# Substitutions at the Interface Between a Nanobody and a C40 Family Peptidase

The target is a C40 family peptidase from Clostridium perfringens, and the sequence shown may be only one domain of it. Enzymes of this family typically cut peptides of the bacterial cell wall. The binder is a nanobody, a single antibody domain that mainly uses three loops, CDR1 to CDR3, for recognition. Structures and binding effects alike are computed here, presumably reasonable guesses from a prediction model rather than measurements.

Both chains are numbered sequentially from the first residue shown.

Target sequence: MGRPYVFGATGPDSFDCSGFTSYVYRNAVGREITRTTYTQINQGRPVSRDQLQPGDLVFTNGVGHVGIYVGGGNMIHAARPGVGVIVGPIYNFSSARRIL

Starting nanobody: QVQLVESGGGSVQAGGSLRLSCAASGNTSSILIVGWFRQAPGKEREGVAALLRRIGFAYYADSVKGRFTVSLDNAKNTVYLQMNSLKPEDTALYYCAAIIPGDEVEILKAEDYNYWGQGTQVTVSA

Structure prediction before any mutation:
Amino acid sequence: MGRPYVFGATGPDSFDCSGFTSYVYRNAVGREITRTTYTQINQGRPVSRDQLQPGDLVFTNGVGHVGIYVGGGNMIHAARPGVGVIVGPIYNFSSARRIL
Amino acid sequence: QVQLVESGGGSVQAGGSLRLSCAASGNTSSILIVGWFRQAPGKEREGVAALLRRIGFAYYADSVKGRFTVSLDNAKNTVYLQMNSLKPEDTALYYCAAIIPGDEVEILKAEDYNYWGQGTQVTVSA
Repeated sequence: MGRPYVFGATGPDSFDCSGFTSYVYRNAVGREITRTTYTQINQGRPVSRDQLQPGDLVFTNGVGHVGIYVGGGNMIHAARPGVGVIVGPIYNFSSARRIL
Repeated sequence: QVQLVESGGGSVQAGGSLRLSCAASGNTSSILIVGWFRQAPGKEREGVAALLRRIGFAYYADSVKGRFTVSLDNAKNTVYLQMNSLKPEDTALYYCAAIIPGDEVEILKAEDYNYWGQGTQVTVSA
């Protein structure tokens, strides 16, 4: 199983990419963050790729997608429709933000 | 190499609780995700929960959400599955499993896990 990707969803039954990051922050950290990639990309402070730490928000394809860095060059994200929550390499890195 | 050993299984009446342990040894620093899976007789192995060690995030299957909790003791390299409000349908052989970074993985998909324990039996009577 993976949770289905549904645009606009924030969990727990389905997610889009920024809904998933909001869910993780709310449930793992107790922290609320904004809901969309367009607003999440402006939260916290900027982080370069070589300075990533677990928990950082990672944006790919500009503002097109967001996940959470989990170390070792990998992020957790709701990748695309039909594919649930996955962990995998960061493709097409654009920027990163540190909230914590 | 990573070795995983489950313990804590047993028999309990419906409504009861059990805590399973998954002790990891070997190259444990490389483990990215620890997952709990279960297999009832005649059924396929299904994902129960997964823990992303480095961010402390636990993800649960719908069937156990609110009843099961995953936690980590880093000092002992041990992951726990606390199972509360147990039901007869929770009866199964429970496995822990681990992923080391590499390919893209779905976090509750058994086929994507690299290392497996031998399993511990949980039996819940009505």

## The site and the starting interface

The target offers a largely greasy surface with a few polar features. Val70 and Ile76 lie on strands, beside Phe20, Tyr23, Val24 and Ala28 on helices. A second strand runs through Val85, Ile86 and Val87. Met1, Gly2, Arg3 and Pro54 sit in loops, and Arg3 brings positive charge.

In the starting nanobody, CDR1 places Leu32 against Val70 and Ile33 against Val87. From CDR2, Leu52 covers Val70 and Ile76, Ile55 meets Pro54 and Val70, and Phe57 reaches the helices. Tyr59 contacts Arg3, Phe15 and Val85, while Asp62, in the framework, forms a salt bridge with Arg3. In CDR3, Val105 and Ile107 pair through their backbones with target Val87 and Val85.

Each mutant below is compared with the running best, which at first is the starting nanobody.

## E106W

Glu106 lies in CDR3. Its side chain hydrogen-bonds to the backbone of target Gly2 and rests against Ile86. The substitution replaces this charged residue with a large aromatic one.

Predicted affinity increases, and E106W is carried forward. Trp106 covers Met1, Val83 and Ile86, and its side chain hydrogen-bonds to the backbone of Val83. The gain comes despite losses elsewhere: Tyr59 and Ile107 both give up their contacts with Val85. A broad aromatic surface probably suits this greasy patch better than a charged carboxylate.

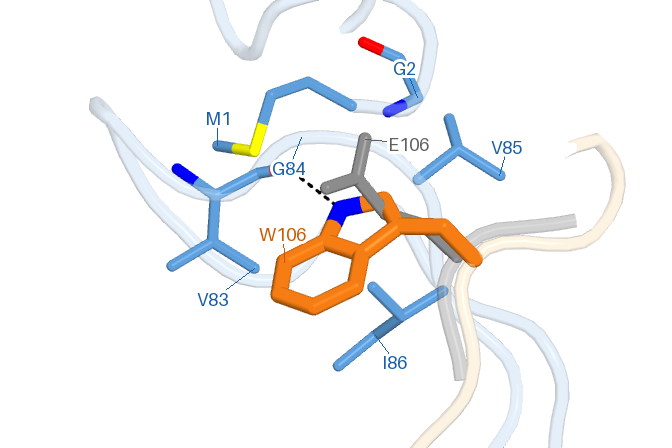
Close-up of E106W, with the old side chain in gray, the new one in orange and target residues, including Met1, Val83 and Ile86, in blue. The close-ups each come from a single predicted structure, whose polar contacts are dashed; the discussion ignores those that don't recur across predictions.

## I55A with E104G

This mutant changes two positions. Ile55, in CDR2, touches Pro54 and Val70; Glu104, in CDR3, lies against Ile86. Both side chains are cut back, to alanine and glycine.

The predicted affinity decreases sharply, and the running best stands. Neither new residue is placed reliably in the model, so no new contacts can be read. Losing greasy surface at position 55 may contribute, but the pair doesn't show how the loss divides.

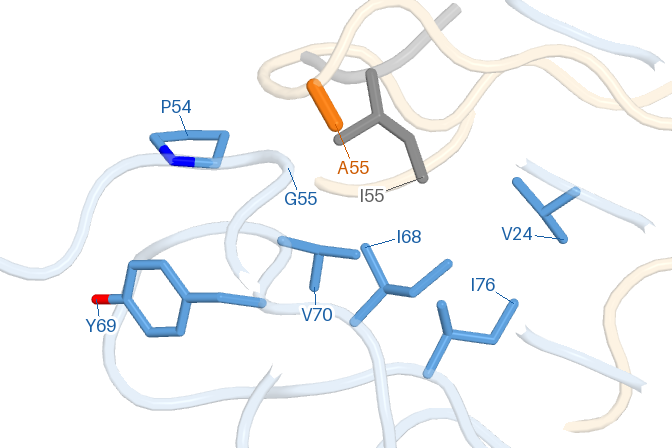
Close-up of I55A, with target residues including Pro54, Ile68 and Val70.

## W106F

Trp106, gained earlier, covers Met1, Val83 and Ile86 and hydrogen-bonds to the backbone of Val83. Phenylalanine is also aromatic, but smaller and without a hydrogen-bonding group.

Predicted affinity is essentially unchanged, so Trp106 stays. Phe106 still lies against Val83 and Ile86, but loses Met1 and the hydrogen bond. The contacts shared by both aromatics may supply most of the benefit here.

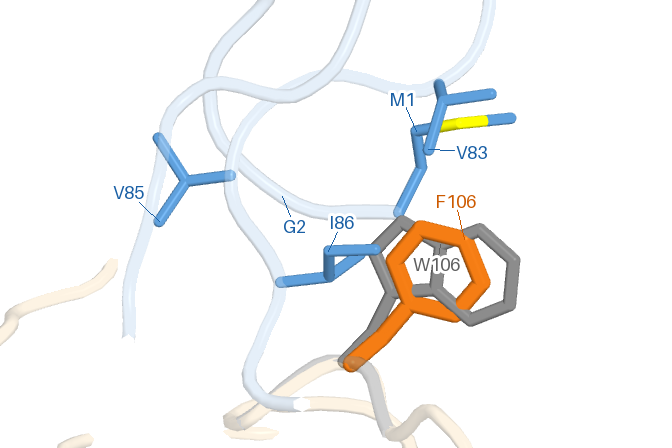
Close-up of W106F, with target residues including Met1, Val83 and Ile86.

## I33V

Ile33, in CDR1, rests against target Val87. Valine keeps the branched, greasy character but is one carbon shorter.

For this mutant, predicted affinity decreases, and Ile33 is retained. Val33 only grazes Val87. The missing carbon probably leaves the contact too thin.

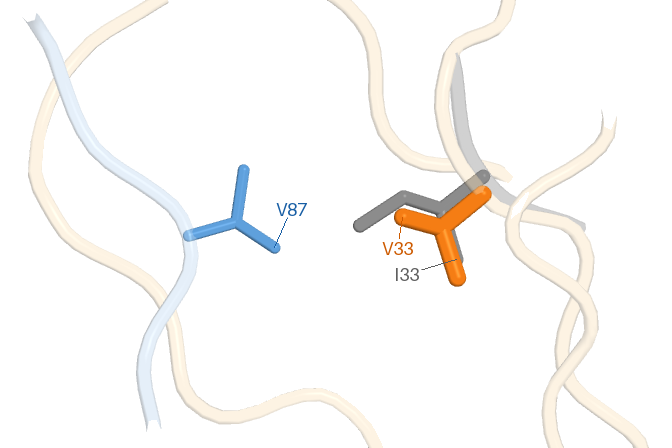
Close-up of I33V, with target residue Val87.

## V105R

Val105 sits in CDR3, where its backbone pairs with that of target Val87 and its side chain lies on the same residue. Arginine brings length and positive charge.

There is little change in predicted affinity, and the running best keeps Val105. The backbone pairing survives, and Arg105 gains a hydrogen bond to Asn74, but the side chain's greasy contact with Val87 goes. Elsewhere, Ile55 loses Val70, Tyr60 loses its backbone hydrogen bond to Arg3, and Trp106 loses Met1. The new polar contact may roughly offset these losses.

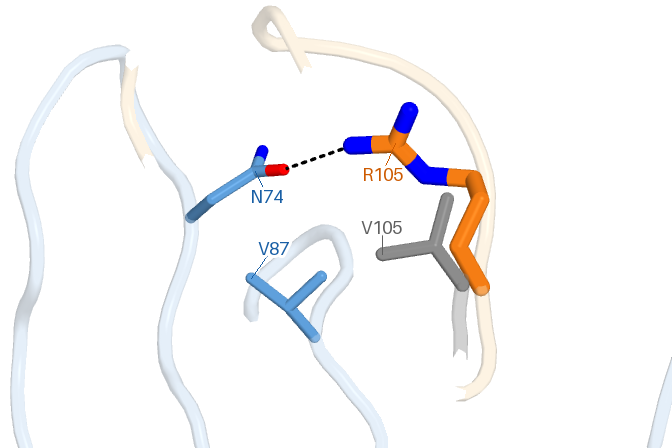
Close-up of V105R, with target residues Asn74 and Val87.

## L32T

In the running best, Leu32 of CDR1 touches both Val70 and Asn74. Threonine is smaller and partly polar.

Predicted affinity again holds about level, and Leu32 remains. Thr32 keeps Val70 but no longer reaches Asn74. Retaining the greasy contact with Val70 may be enough to preserve binding in the model.

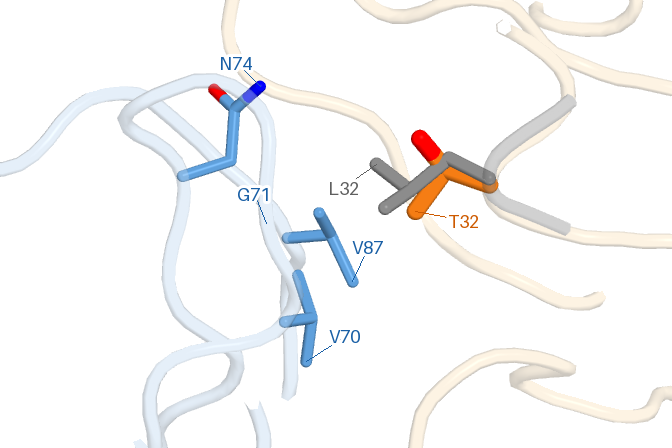
Close-up of L32T, with target residues including Val70 and Asn74.

## L52I with D103G

Leu52, in CDR2, covers Val70 and Ile76. Asp103, in CDR3, only brushes Val87, Gly88 and Pro89. The two substitutions exchange one greasy side chain for its isomer and remove a charged side chain altogether.

With both in place, predicted affinity increases, and the pair joins E106W in the running best. Ile52 keeps both of its predecessor's contacts, and Gly103 grazes the same three residues as before. Nearby, Ile55 now also touches Ile68. That added greasy contact may help, but the changes are modest and the pair leaves the credit undivided.

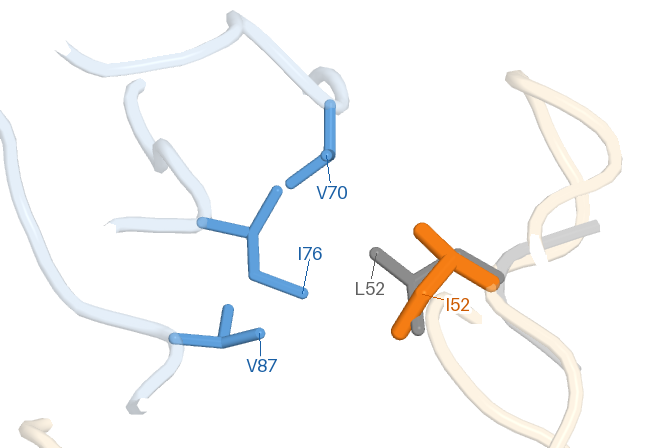
Close-up of L52I, with target residues Val70, Ile76 and Val87.

## L32Q with G103A

Leu32 still lies against Val70 and Asn74, and Gly103 brushes Val87, Gly88 and Pro89. Here glutamine replaces the leucine and alanine the glycine.

The result is a decrease in predicted affinity, and neither substitution is kept. The side chain of Gln32 hydrogen-bonds to Asn74 and to the backbone of Gly71, but its contact with Val70 is gone. Ala103 still grazes Val87 and Pro89. Trading greasy contact for polar bonds may be unfavorable at position 32, though the pair doesn't isolate that effect.

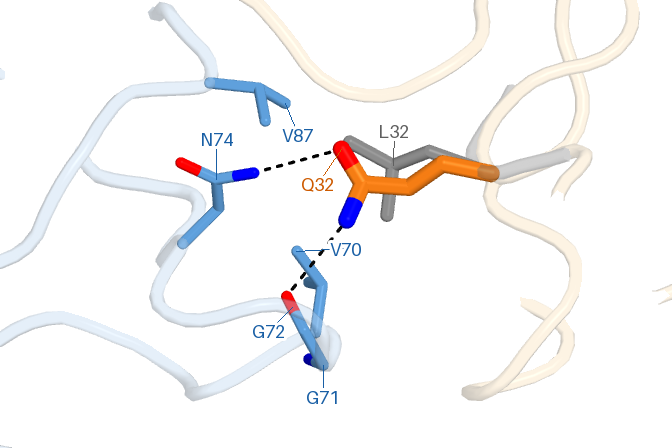
Close-up of L32Q, with target residues including Val70, Gly71 and Asn74.

## I55Y

Ile55 now touches Pro54, Ile68 and Val70. Tyrosine would put a larger aromatic ring with a hydroxyl group at this CDR2 position.

Predicted affinity decreases by a large margin, leaving Ile55 in place. The model gives Tyr55 no dependable position. The ring is probably too bulky for a space that isoleucine fits.

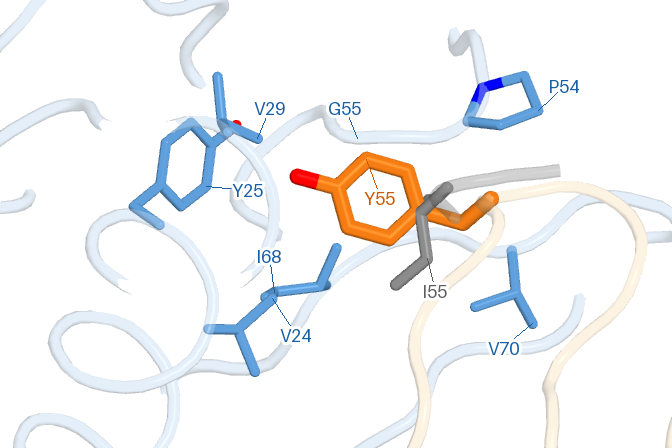
Close-up of I55Y, with target residues including Pro54, Ile68 and Val70.

## I55L with P101N

Leucine has the same size and greasiness as isoleucine but branches differently. Alongside that change at position 55, Pro101 in CDR3, which grazes Asn74, becomes asparagine.

This mutant also shows a decrease in predicted affinity, and the running best is unchanged. Leu55 keeps Ile68 and Val70 but loses Pro54, while Asn101 makes no lasting contact with the target. The lost contact with Pro54 may matter, but either substitution could be responsible.

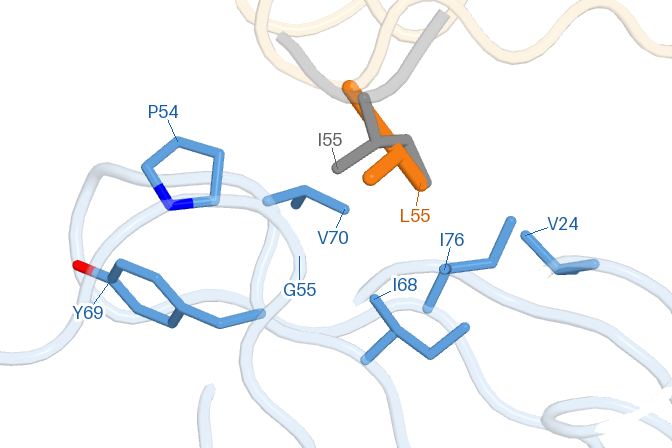
Close-up of I55L, with target residues including Pro54, Ile68 and Val70.

## R54S

Arg54, beside Ile55 in CDR2, lies against target Pro54. Serine is much shorter and uncharged.

Predicted affinity stays about where it was, and Arg54 is kept. Ser54 still touches Pro54, and its side chain hydrogen-bonds to the backbone of Val70. This new bond may make up for the lost bulk.

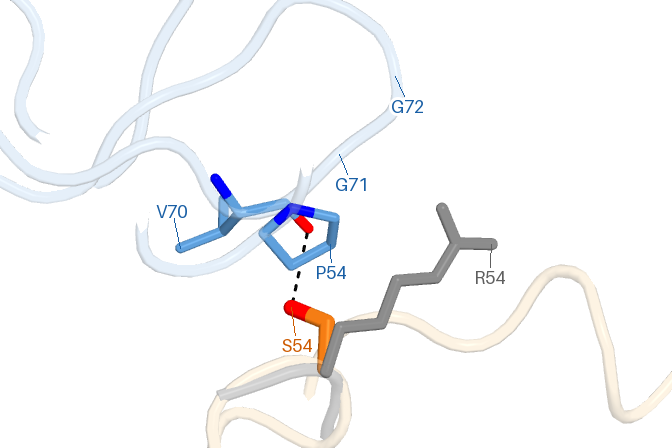
Close-up of R54S, with target residues including Pro54 and Val70.

## G103S

Gly103 grazes Val87, Gly88 and Pro89 from CDR3. Serine adds a small polar side chain.

No real shift in predicted affinity follows, and Gly103 remains. Ser103 brushes the same three residues, which fits a position at the margin of the interface.

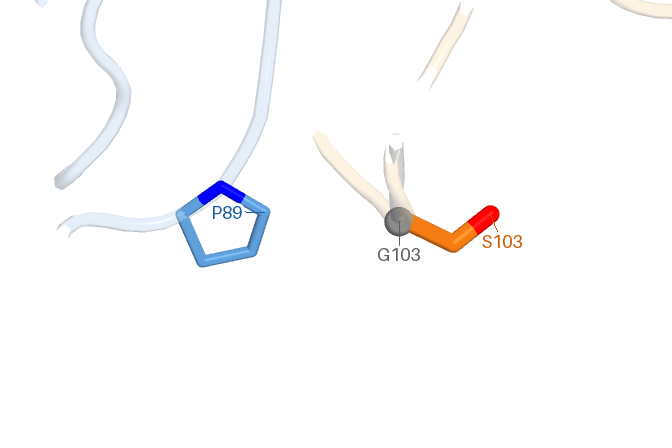
Close-up of G103S, with target residue Pro89.

## Y59D

Tyr59, in CDR2, lies against Arg3, and its side chain hydrogen-bonds to that residue's backbone. Aspartate gives up the ring for a short, negatively charged side chain.

Predicted affinity increases, and Y59D enters the running best alongside E106W, L52I and D103G. Asp59 forms a salt bridge with Arg3. Opposite charges probably make better use of this arginine than the tyrosine did.

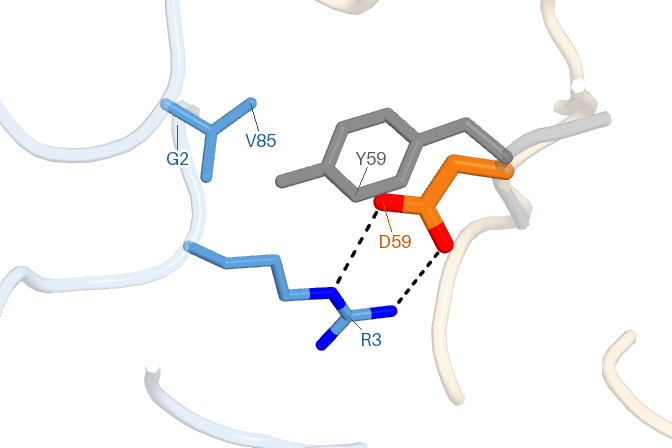
Close-up of Y59D, with target residues including Arg3.

## R54S beside Asp59

The same serine substitution is now made in the new running best, where Arg54 still rests on Pro54.

Once more, predicted affinity barely moves, and the arginine stays. Ser54 again touches Pro54 and bonds through its side chain to the backbone of Val70, while Leu32 loses Asn74. The new hydrogen bond may again balance what is lost.

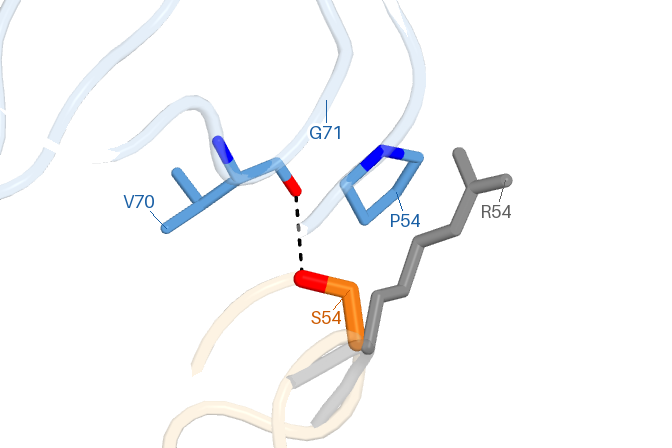
Close-up of R54S in the Asp59 background, with target residues including Pro54 and Val70.

## I55N

Ile55 continues to touch Pro54, Ile68 and Val70. Asparagine replaces its greasy side chain with a polar one.

A large decrease in predicted affinity results, and the substitution is dropped. Asn55 has no trustworthy placement in the model. A polar amide is probably a poor match for these mostly greasy neighbors.

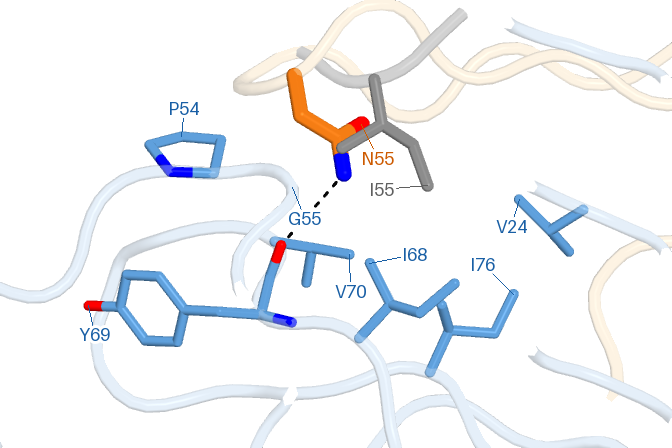
Close-up of I55N, with target residues including Pro54, Ile68 and Val70.

## G103Y

At position 103, still glycine and still only grazing Val87, Gly88 and Pro89, this mutant introduces a large aromatic residue.

Predicted affinity remains much the same, and Gly103 is retained. Despite its size, Tyr103 does no more than skim those three residues, so the added ring probably finds little surface to cover.

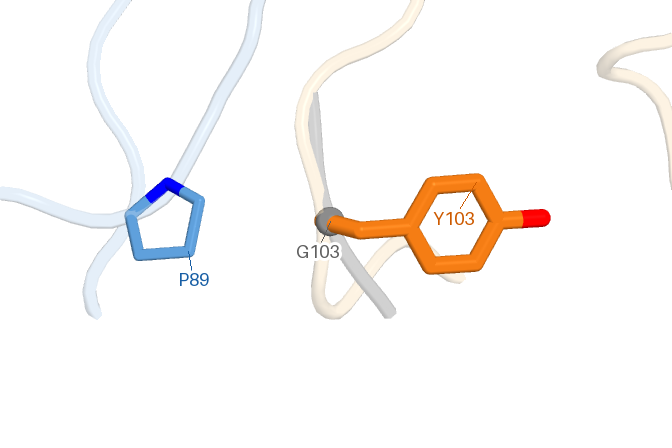
Close-up of G103Y, with target residue Pro89.

## P101Y with L108W

Both substitutions are in CDR3. Pro101 lies against Asn74, and Leu108 just grazes Met1. Each gives way to a larger aromatic residue.

Predicted affinity decreases greatly, and the running best stands. Trp108 does settle on Met1, but Tyr101 has no stable contact with the target. Leu32 loses Val70 and Asn74, and Phe57 loses Ile76. The added bulk may disturb these greasy contacts, though which substitution is to blame remains unclear.

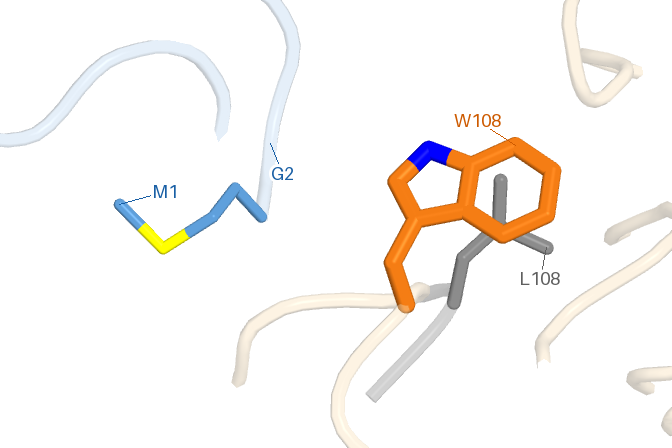
Close-up of L108W, with target residues Met1 and Gly2.

## I55S

Serine at position 55 is both smaller and more polar than the isoleucine that touches Pro54, Ile68 and Val70.

Here too predicted affinity decreases by a wide margin, and Ile55 stays. Ser55 cannot be placed with confidence. Its small, polar side chain probably cannot replace the greasy surface lost.

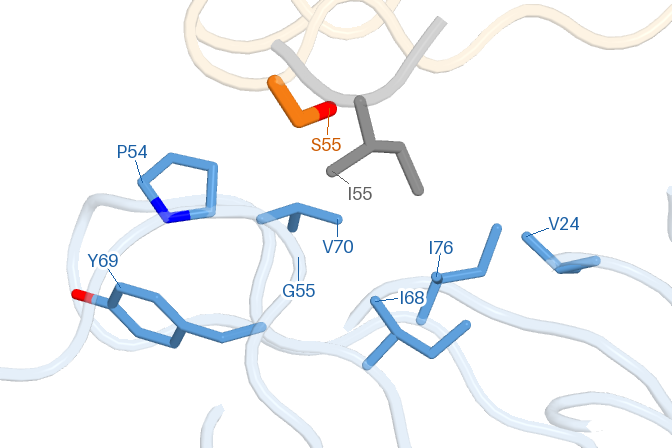
Close-up of I55S, with target residues including Pro54, Ile68 and Val70.

## The overall best

The best design is the Y59D mutant, which carries E106W, L52I, D103G and Y59D. Its predicted affinity is far higher than that of the starting nanobody.

Final nanobody: QVQLVESGGGSVQAGGSLRLSCAASGNTSSILIVGWFRQAPGKEREGVAALIRRIGFADYADSVKGRFTVSLDNAKNTVYLQMNSLKPEDTALYYCAAIIPGGEVWILKAEDYNYWGQGTQVTVSA

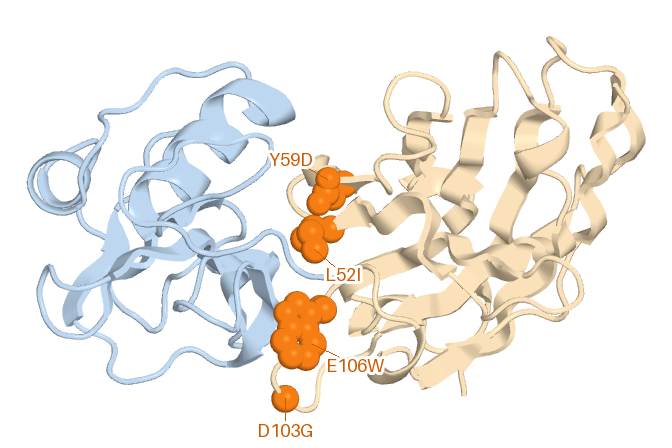
The whole final complex, with the target in pale blue, the binder in pale orange and the side chains that differ from the start as orange spheres.

## What this target wants from a binder

The predictions favor a greasy core from CDR1 and CDR2. Position 55 is the most demanding: isoleucine fits against Pro54, Ile68 and Val70, while tyrosine, asparagine and serine each bring a large predicted loss. Alanine and leucine also fare worse, but only alongside second substitutions. At position 33, isoleucine is favored over the shorter valine for reaching Val87. Position 32 accepts leucine or threonine, both of which touch Val70; glutamine is doubtful, having been tried only in a pair.

In CDR3, position 106 favors an aromatic side chain, tryptophan or phenylalanine, over glutamate, to cover Val83 and Ile86. Near Arg3, the predictions favor a negative charge at position 59 over tyrosine.

Other positions are more forgiving. Arginine and serine perform alike at position 54, as do valine and arginine at 105, and glycine, serine and tyrosine at 103. Isoleucine at 52 and glycine at 103 arrive together in a favorable pair, so their separate merits remain open. Large aromatics at 101 and 108 are best avoided together, though neither has been tested alone.